The target is a LysR family transcriptional regulator from Bordetella hinzii, possibly a single domain of the full protein. Its site comprised a glutamate-rich helix, the loop following it and part of the N-terminal segment.

Target sequence: MNRNLSLRHFRAFVAVAKTGSFTVAAKDLFLTQSALTATIQQFEEEIGFKLFDRSTRRVNLTAEAERFEAQAEHILRQFGLAPLLRTDQMA

Starting antibody Fv: VH: EVQLVESGGGLVQPGGSLRLSCAASGFTSGIPNIHWVRQAPGKGLEWVAYINKFINAISYADSVKGRFTISADTSKNTAYLQMNSLRAEDTAVYYCARFALYRGGGYIKAIYYWGQGTLVTVSS VL: DIQMTQSPSSLSASVGDRVTITCRASQSIGNDLAWYQQKPGKAPKLLIYSASNLLSGVPSRFSGSRSGTDFTLTISSLQPEDFATYYCQQTKDYTPLTFGQGTKVEIK

Folding the sequences together gives this model.
């Protein structure tokens, strides 16, 4: 069983954080929205804190997630994965 | 299938040192995010320390600051509590414990995973 | 730090009795409160999370409620296996985690 944290968890987190939308991020990752949600919840369970605030309909990072986002992007770049960057970050 | 197993307890003289281990199995990552909670004989539960390496969080109860060090070894799926300058009042069963976030279809934010405990006795 | 004041420290009850245990938080914690059961020689076991939500597999005679900073664990009809020590714990702050002092429920 592949329950280990993997680069797909980091990619899922960064995609939602950058797009602000589970719907858009799911499309970008070629996942259903339910599969993306499950991936995020699995990630949250393993890291021990919530990544997104689910008390409203808007997608908001938690305080822990804000500190974690830069680290997750760094990990993705170190493994040579295509970063999910906004155009203004391509410098 | 998730398990936490403490080890390393025993009898030690005041001023001595002891290292506790918390081995985790069934979690997807090797990096523990756990608490140590102790219980003196006949007494209540007392939080001791916390580590979460994903956010570089380490914290200690005031009663153990400067004497205890919490750490984790990702390659071994194990967290450690190094206890130095032990005192009689450190005598307790030490539990490692971990929150679950998603059980029973909801966000639970509570300690669900407890080890069996390991006894530390500090006595002349 | 958030202090939890739990009462009573002990109580005696008979099978079938309704048992009520209370905790008060020293400041607002919303619904971030858990209840645990501990039997001698065993680790604590989670019963209730988020003040009022019963963990799957826990008997329905257990319930939790909140009024402001006051929290209540109720056992509607005490059973022989319910003689144990019960702890509340605030889960708003992870450092420190703070527990109530415990309530020992003994057979009358």
């Amino acid at each position: 069983m592949n329950r280990n944290l993997s680069l797909r968890h980091f990619r899922a987190f960064v995609a939602v954080a950058k797009t602000g939308s589970f719907t858009v991020a799911a499309k970008d990752l070629f996942l259903t929205q339910s599969a993306l949600t499950a991936t995020i919840q699995q990630f949250e369970e393993e890291i021990g804190f919530k990544l997104f605030d689910r008390s409203t309909r808007r997608v908001n990072l938690t305080a822990e997630a804000e500190r974690f986002e830069a680290q997750a992007e760094h990990i993705l770049r170190q493994f040579g994965l295509a970063p999910l960057l906004r155009t203004d970050q391509m410098a | 299938e998730v398990q936490l197993v403490e080890s390393g307890g025993g009898l030690v003289q005041p001023g001595g040192s002891l290292r506790l281990s918390c081995a985790a199995s069934g979690f997807t990552s090797g990096i523990p995010n756990i608490h140590w909670v102790r219980q003196a004989p006949g007494k209540g539960l007392e939080w001791v320390a916390y580590i979460n390496k994903f956010i570089n969080a380490i914290s200690y109860a005031d009663s153990v600051k400067g004497r205890f060090t919490i750490s984790a070894d990702t390659s071994k799926n194990t967290a450690y509590l190094q206890m130095n300058s032990l005192r009689a009042e450190d005598t307790a069963v030490y539990y490692c414990a971990r929150f679950a976030l998603y059980r029973g279809g909801g966000y639970i934010k509570a300690i669900y995973y407890w080890g069996q405990g390991t006894l530390v006795t500090v006595s002349s | 730090d958030i202090q939890m004041t739990q009462s009573p420290s002990s109580l005696s009850a008979s099978v079938g009795d309704r048992v009520t245990i209370t905790c008060r938080a020293s400041q607002s914690i919303g619904n971030d409160l858990a209840w645990y059961q501990q039997k001698p020689g065993k680790a604590p076991k989670l019963l209730i999370y988020s003040a009022s939500n019963l963990l799957s597999g826990v008997p329905s005679r257990f319930s939790g409620s909140r009024s402001g900073t006051d929290f209540t664990l109720t056992i509607s009809s005490l059973q022989p296996e319910d003689f144990a020590t019960y702890y509340c714990q605030q889960t708003k702050d992870y450092t420190p985690l703070t527990f109530g002092q415990g309530t020992k429920v003994e057979i009358k």

All structures and changes in binding described here were predicted by computation, and none was observed experimentally. Binder residues are marked HC (heavy chain) or LC (light chain) and numbered sequentially along each chain; unmarked residues belong to the target.

At the start, HC T28 and HC S29 in CDR-H1 met the N-terminal segment. In CDR-H2, HC F54 and HC I55 covered hydrophobic L5, I47 and F49. In CDR-H3, HC L101 and HC Y102 lay along the helix around E44 and E45. Each design was compared with its parent, the best design up to that point.

## Design 1

HC T28S and HC N33F changed CDR-H1. The threonine had rested against R3 and N4 and hydrogen-bonded to the R3 backbone, while the asparagine had bonded to the E46 backbone. This variant was predicted to be a stronger binder than the parent, and both changes were kept.

HC S28 only grazed N4, but HC F33 settled against I47 and G48. HC I55 gained contact with E64, and HC L101 lost G48. Added nonpolar burial may have outweighed the lost hydrogen bonds, though neither change was tested alone.

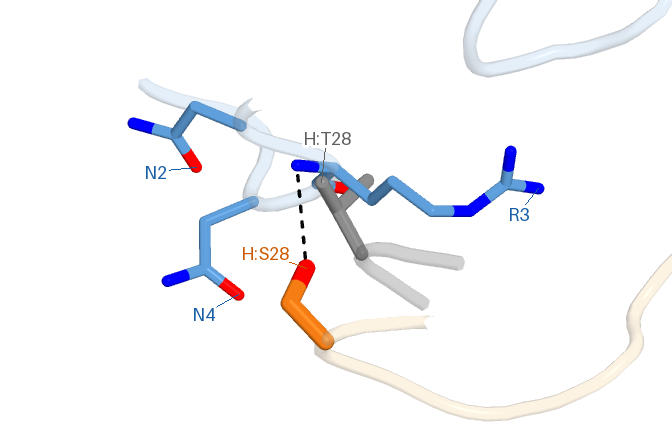
HC T28S near N2, R3 and N4, with the old binder laid onto the new pose; the old side chain is gray, the new one orange and target residues blue. The close-ups each come from a single predicted structure, whose polar contacts are dashed; the discussion ignores those that don't recur across predictions.

## Design 2

HC A100R replaced a CDR-H3 alanine that just brushed E45. On the prediction, I'd call it a winner for binding, and it was carried forward.

The arginine also only brushed E45, while HC S28 gained packing with N4 and HC S29 a backbone hydrogen bond to N2. No salt bridge appeared, but positive charge may have suited the acidic helix at longer range.

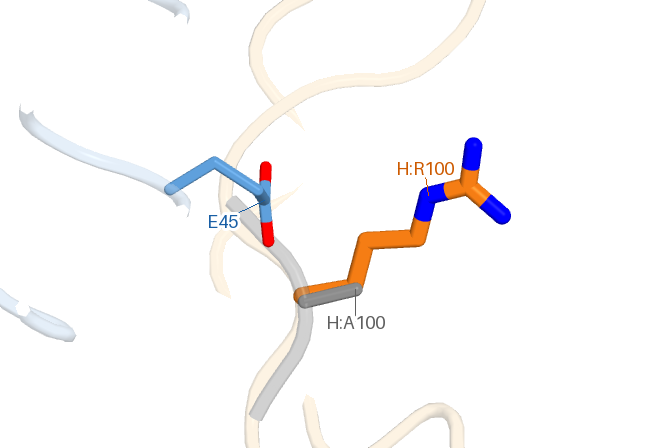
HC A100R beside E45.

## Design 3

HC F99I came with LC D32Y and LC N53S. The CDR-H3 phenylalanine had skimmed E45, and neither light-chain residue had steady target contact. Together the changes boosted predicted affinity, making this the new parent.

The new residues engaged the target no more than the old, although HC L101 gained packing against E45. CDR-H3 may have seated better, but the contacts did not single out a cause.

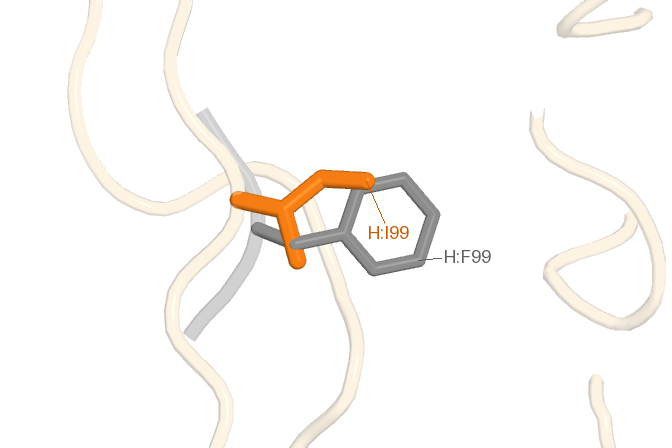
HC F99I, with no target residue near enough to draw.

## Design 4

HC P32A removed a CDR-H1 proline in faint contact with E46. For this variant, modelled binding persisted essentially unchanged, and the parent stayed.

The alanine had no lasting contact, suggesting that the proline's touch contributed little.

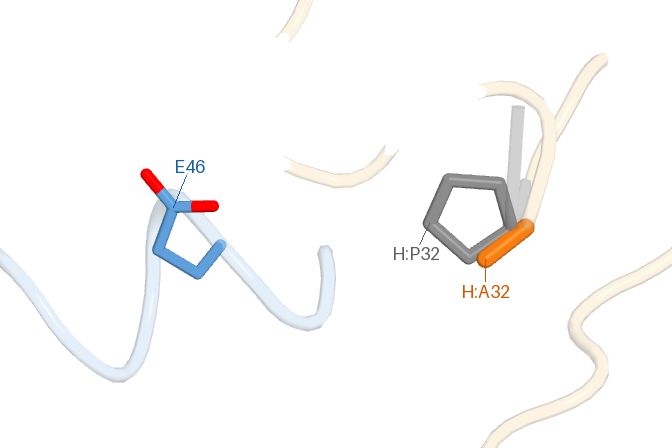
HC P32A beside E46.

## Design 5

HC K109D reversed the charge of a CDR-H3 residue with no steady target contact. The variant was computed to be a weaker binder than the parent and was set aside.

The aspartate nevertheless formed a salt bridge with K50. In this version of the loop, that pairing may not have repaid the cost of desolvating the charges or bringing an acid toward an acidic site.

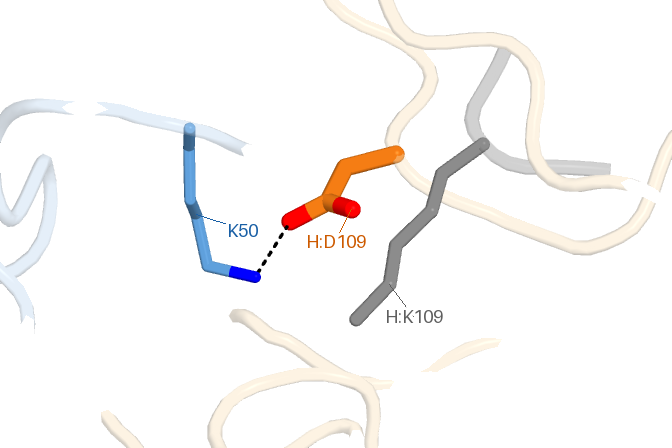
HC K109D beside K50.

## Design 6

HC R100G and HC L101R altered neighbours in CDR-H3. The arginine had grazed E45; the leucine had lain against E44, E45 and F49, with a backbone hydrogen bond to E45. I'd call the pair a heavy loser for predicted binding, and it was dropped.

The variant could not be placed reliably on the target. Glycine may have loosened the loop, or arginine may have fitted poorly where leucine had covered F49.

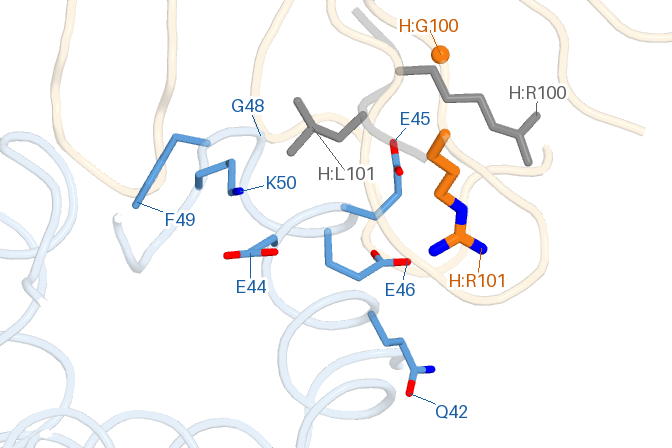
HC R100G and HC L101R laid onto the parent's pose, near E44, E45 and F49.

## Design 7

HC F54T was paired with HC Y102E. The phenylalanine had nestled against L5, I47 and F68. The tyrosine had covered Q41 and E44, with a hydrogen bond to E44 and a backbone one to E45. These changes severely compromised predicted affinity and were not kept.

No dependable binding arrangement emerged. Two aromatic contacts were removed at once, and the new glutamate would probably have been repelled by E44 and E45.

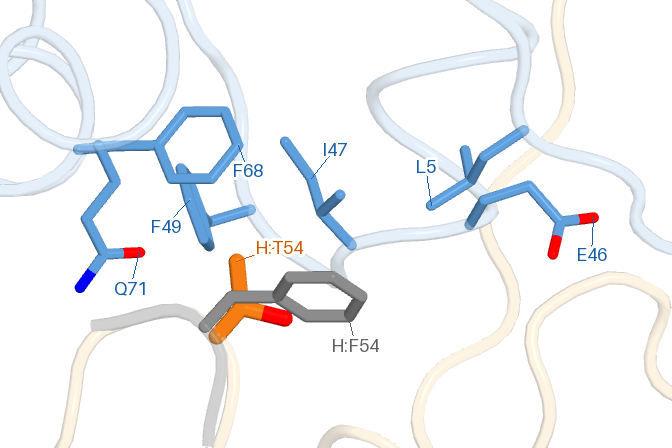
HC F54T laid onto the parent's pose, near L5, I47 and F68.

## Design 8

HC F54I and HC Y102E replaced the same rings, which had faced the I47 patch and E44 respectively. For this variant, computed binding deteriorated sharply, so the parent remained.

Again the binder's position was uncertain. A more hydrophobic residue at HC 54 offered no rescue, which cast suspicion on the shared glutamate without isolating it.

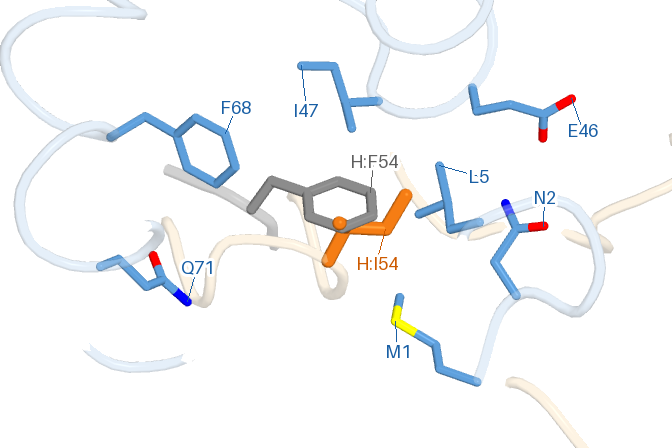
HC F54I near L5, I47 and F68.

## Design 9

This design combined HC F33N, HC F54P and HC I99L. HC F33 had covered E46, I47 and G48, HC F54 had met L5, I47 and F68, and HC I99 had skimmed E45. The variant was a weaker predicted binder than the parent and was discarded.

HC N33 recovered its bond to the E46 backbone, HC P54 kept L5 and I47 but lost F68, and HC L99 reached G48. Nearby CDR-H1 contacts rearranged, while HC N52 lost its packing with F49 and HC I55 with E64. Reduced aromatic coverage and a disturbed CDR-H2 were plausible causes.

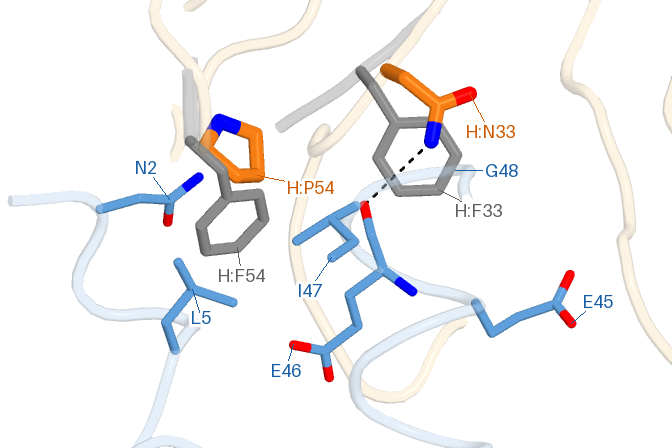
HC F54P and HC F33N near L5, E46, I47 and G48, with the old binder laid onto the new pose.

## Design 10

HC F54S, HC L101W and HC Y107W changed three contact residues. The phenylalanine had touched L5, I47 and F68, the leucine E44, E45 and F49, and the tyrosine K50. I'd call this set a loser for modelled binding by a wide margin, and it went no further.

The complex was too uncertain to assign contacts. Serine may have left the hydrophobic patch uncovered, while the tryptophans may have crowded CDR-H3.

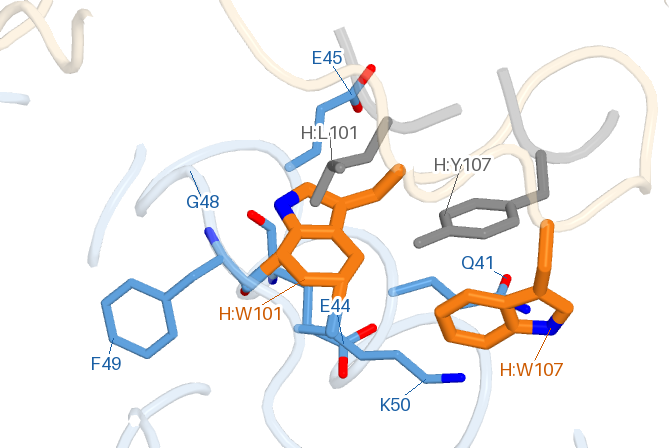
HC L101W and HC Y107W near E44, E45, F49 and K50.

## Design 11

HC F54L replaced the ring against L5, I47 and F68, and LC Y94V replaced a CDR-L3 tyrosine hydrogen-bonded to E64. The changes left predicted affinity about level, and the parent was retained.

HC L54 packed only against I47, and LC V94 had no steady contact. Leucine apparently supplied enough hydrophobic surface in this pairing, and the E64 bond seemed dispensable.

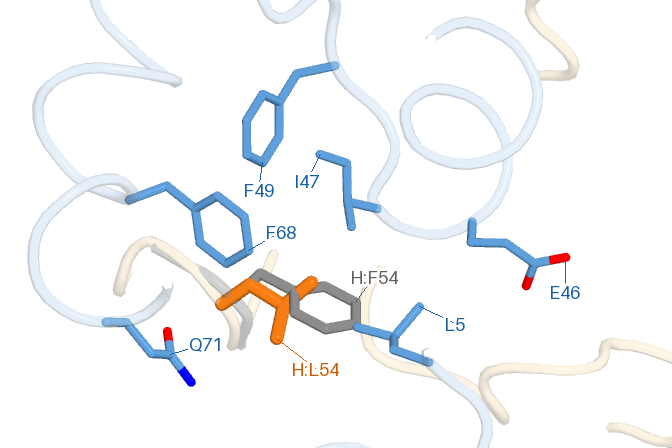
HC F54L near L5, I47 and F68.

## Design 12

HC G106R changed a CDR-H3 glycine that made no sustained target contact. Binding was expected to persist much as before, and the change was not adopted.

The arginine found no partner either, perhaps because it faced solvent.

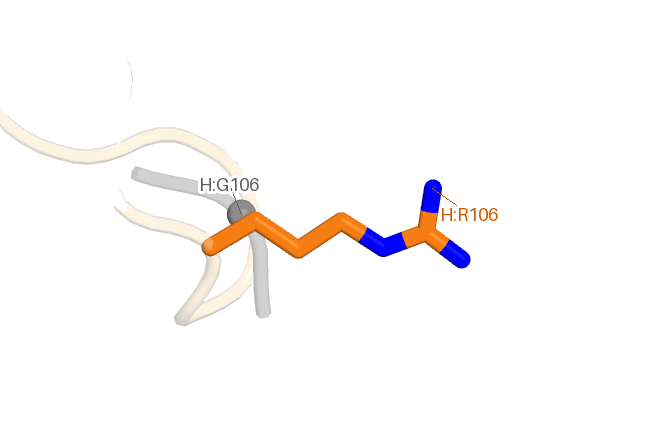
HC G106R, with no target residue within drawing range.

## Design 13

HC S29R accompanied HC I55V. The serine had lightly touched N2 and E46. The isoleucine had fitted against F49, E64, R67 and F68, with a backbone hydrogen bond to R67. This variant was modelled as a weaker binder than the parent, which stayed in place.

HC V55 retained only F49, HC R29 merely grazed E46, and HC S28 lost a hydrogen bond to N4. Valine's shorter reach was a likely contributor, though the arginine could also have mattered.

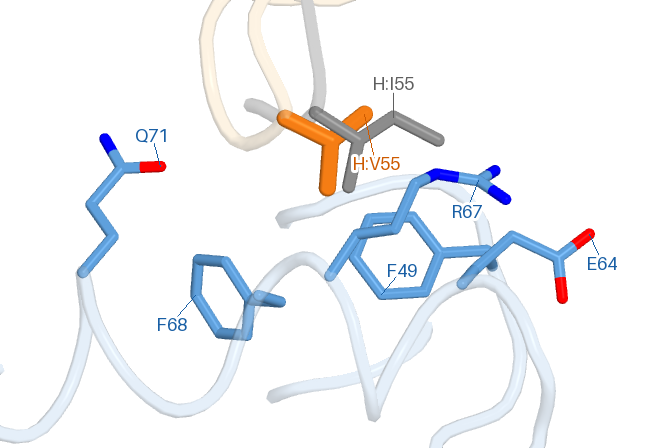
HC I55V near F49, E64, R67 and F68.

## Design 14

HC G106R returned alongside LC Y94S. The glycine had lacked steady contact, and the tyrosine had hydrogen-bonded to E64. I'd call the combination a predicted winner for binding, and it became the parent.

HC R106 still had no partner, and LC S94 only brushed E64. Since the arginine alone had been neutral, the gain seemed to need the serine, by itself or in combination. The contacts did not explain why.

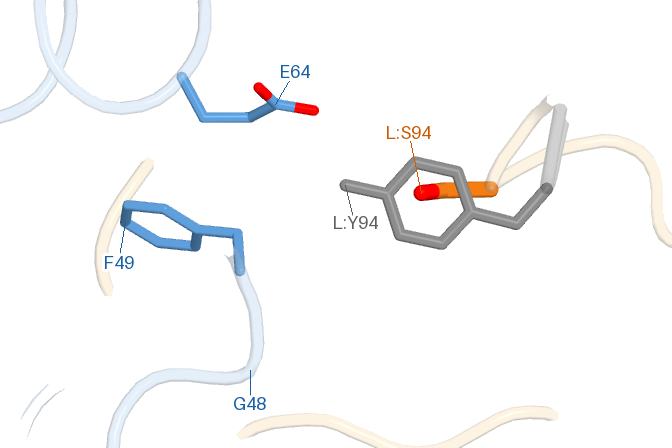
LC Y94S near G48, F49 and E64.

## Design 15

HC P32A, HC Y107P and HC K109D were made together. The proline had grazed E46, the tyrosine had leaned on K50, and the lysine had no steady contact. The changes boosted computed affinity, and all three were carried forward.

HC A32 and HC P107 made no lasting contact, while HC D109 formed a salt bridge with K50. HC L101 and HC Y102 now also packed against K50, and HC G105 gained a backbone hydrogen bond to Q41, although HC S29 lost its hydrogen bonds to E46.

On an earlier parent, the alanine alone had been neutral and the aspartate alone unfavorable. Replacing the tyrosine with proline may have let CDR-H3 close around K50, making the same salt bridge worthwhile.

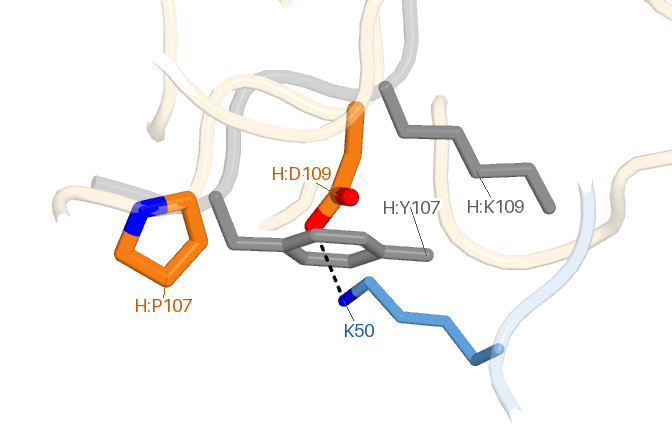
HC Y107P and HC K109D beside K50.

## Design 16

HC Y50S joined HC L101V and HC Y102L. HC Y50 had scarcely reached G48, whereas the CDR-H3 pair had covered Q41, E44, E45, F49 and K50 and hydrogen-bonded to both glutamates. For this variant, predicted binding deteriorated greatly, and it was rejected.

No trustworthy placement was found. Both CDR-H3 replacements were hydrophobic, so shape and the tyrosine's hydrogen bonding may have mattered too, although the serine's effect could not be separated.

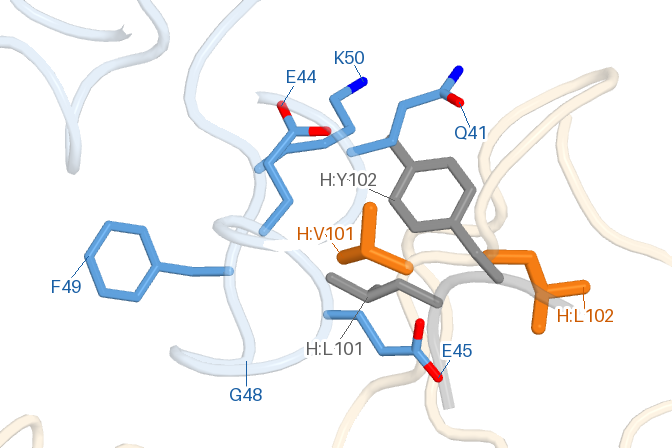
HC L101V and HC Y102L near Q41, E44, E45, F49 and K50.

## Design 17

This design carried HC F27V, HC F54Y and LC S94N. HC F27 had no steady contact, HC F54 had sat against L5, I47 and F68, and LC S94 had brushed E64. In predicted binding the variant was scarcely different from the parent, which was kept.

HC Y54 held L5 and I47 and exchanged F68 for a hydrogen bond to N2. Neither HC V27 nor LC N94 engaged the target, and CDR-H1 gained contact with N2 while losing some with N4 and E46. Gains and losses may have cancelled.

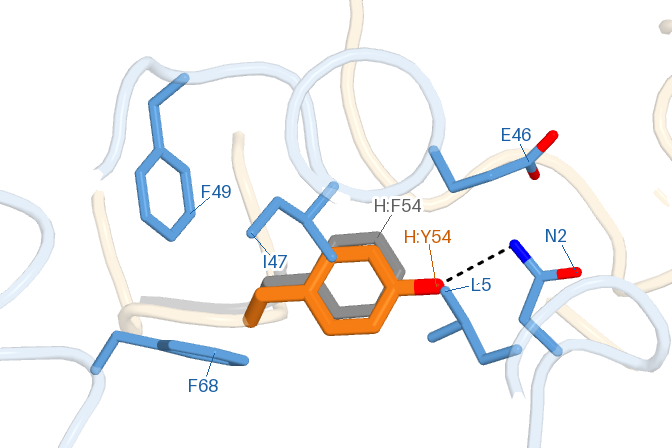
HC F54Y near N2, L5, I47 and F68.

## The resulting binder

Design 15 was the best overall, with far better predicted binding than the start and a confidently modelled interface. It carried HC T28S, HC P32A, HC N33F, HC F99I, HC A100R, HC G106R, HC Y107P and HC K109D, plus LC D32Y, LC N53S and LC Y94S.

Final sequence: VH: EVQLVESGGGLVQPGGSLRLSCAASGFSSGIAFIHWVRQAPGKGLEWVAYINKFINAISYADSVKGRFTISADTSKNTAYLQMNSLRAEDTAVYYCARIRLYRGGRPIDAIYYWGQGTLVTVSS VL: DIQMTQSPSSLSASVGDRVTITCRASQSIGNYLAWYQQKPGKAPKLLIYSASSLLSGVPSRFSGSRSGTDFTLTISSLQPEDFATYYCQQTKDSTPLTFGQGTKVEIK

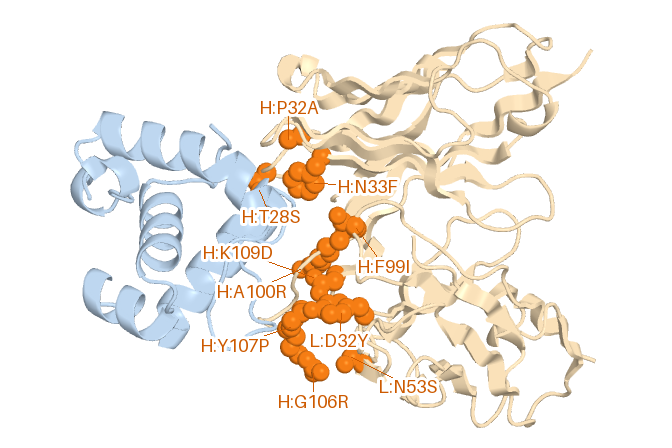
The final complex, with the target pale blue, the binder pale orange and side chains that differ from the start as orange spheres.

## What the target wanted

The predictions favored a heavy-chain interface with nonpolar cover over L5, I47, G48, F49 and F68. That meant an aromatic ring at HC 33, a sizeable hydrophobic residue at HC 54 and isoleucine at HC 55, with HC N52 bonding to the I47 backbone. Leucine and tyrosine were tolerated at HC 54 in combinations. Small polar residues at HC 28 and HC 29 met N2, N4 and E46.

Along the acidic helix, the predictions favored leucine at HC 101 and tyrosine at HC 102, which combined packing with backbone hydrogen bonds to E45. Every design that altered either fared far worse, though always with other changes present. Aspartate at HC 109 paired with K50, but belonged to an improvement only when proline at HC 107 was among the accompanying changes.

The predictions argued against placing an acid opposite E44 and E45, putting small residues over the hydrophobic patch, or relying on a salt bridge without regard to the loop around it.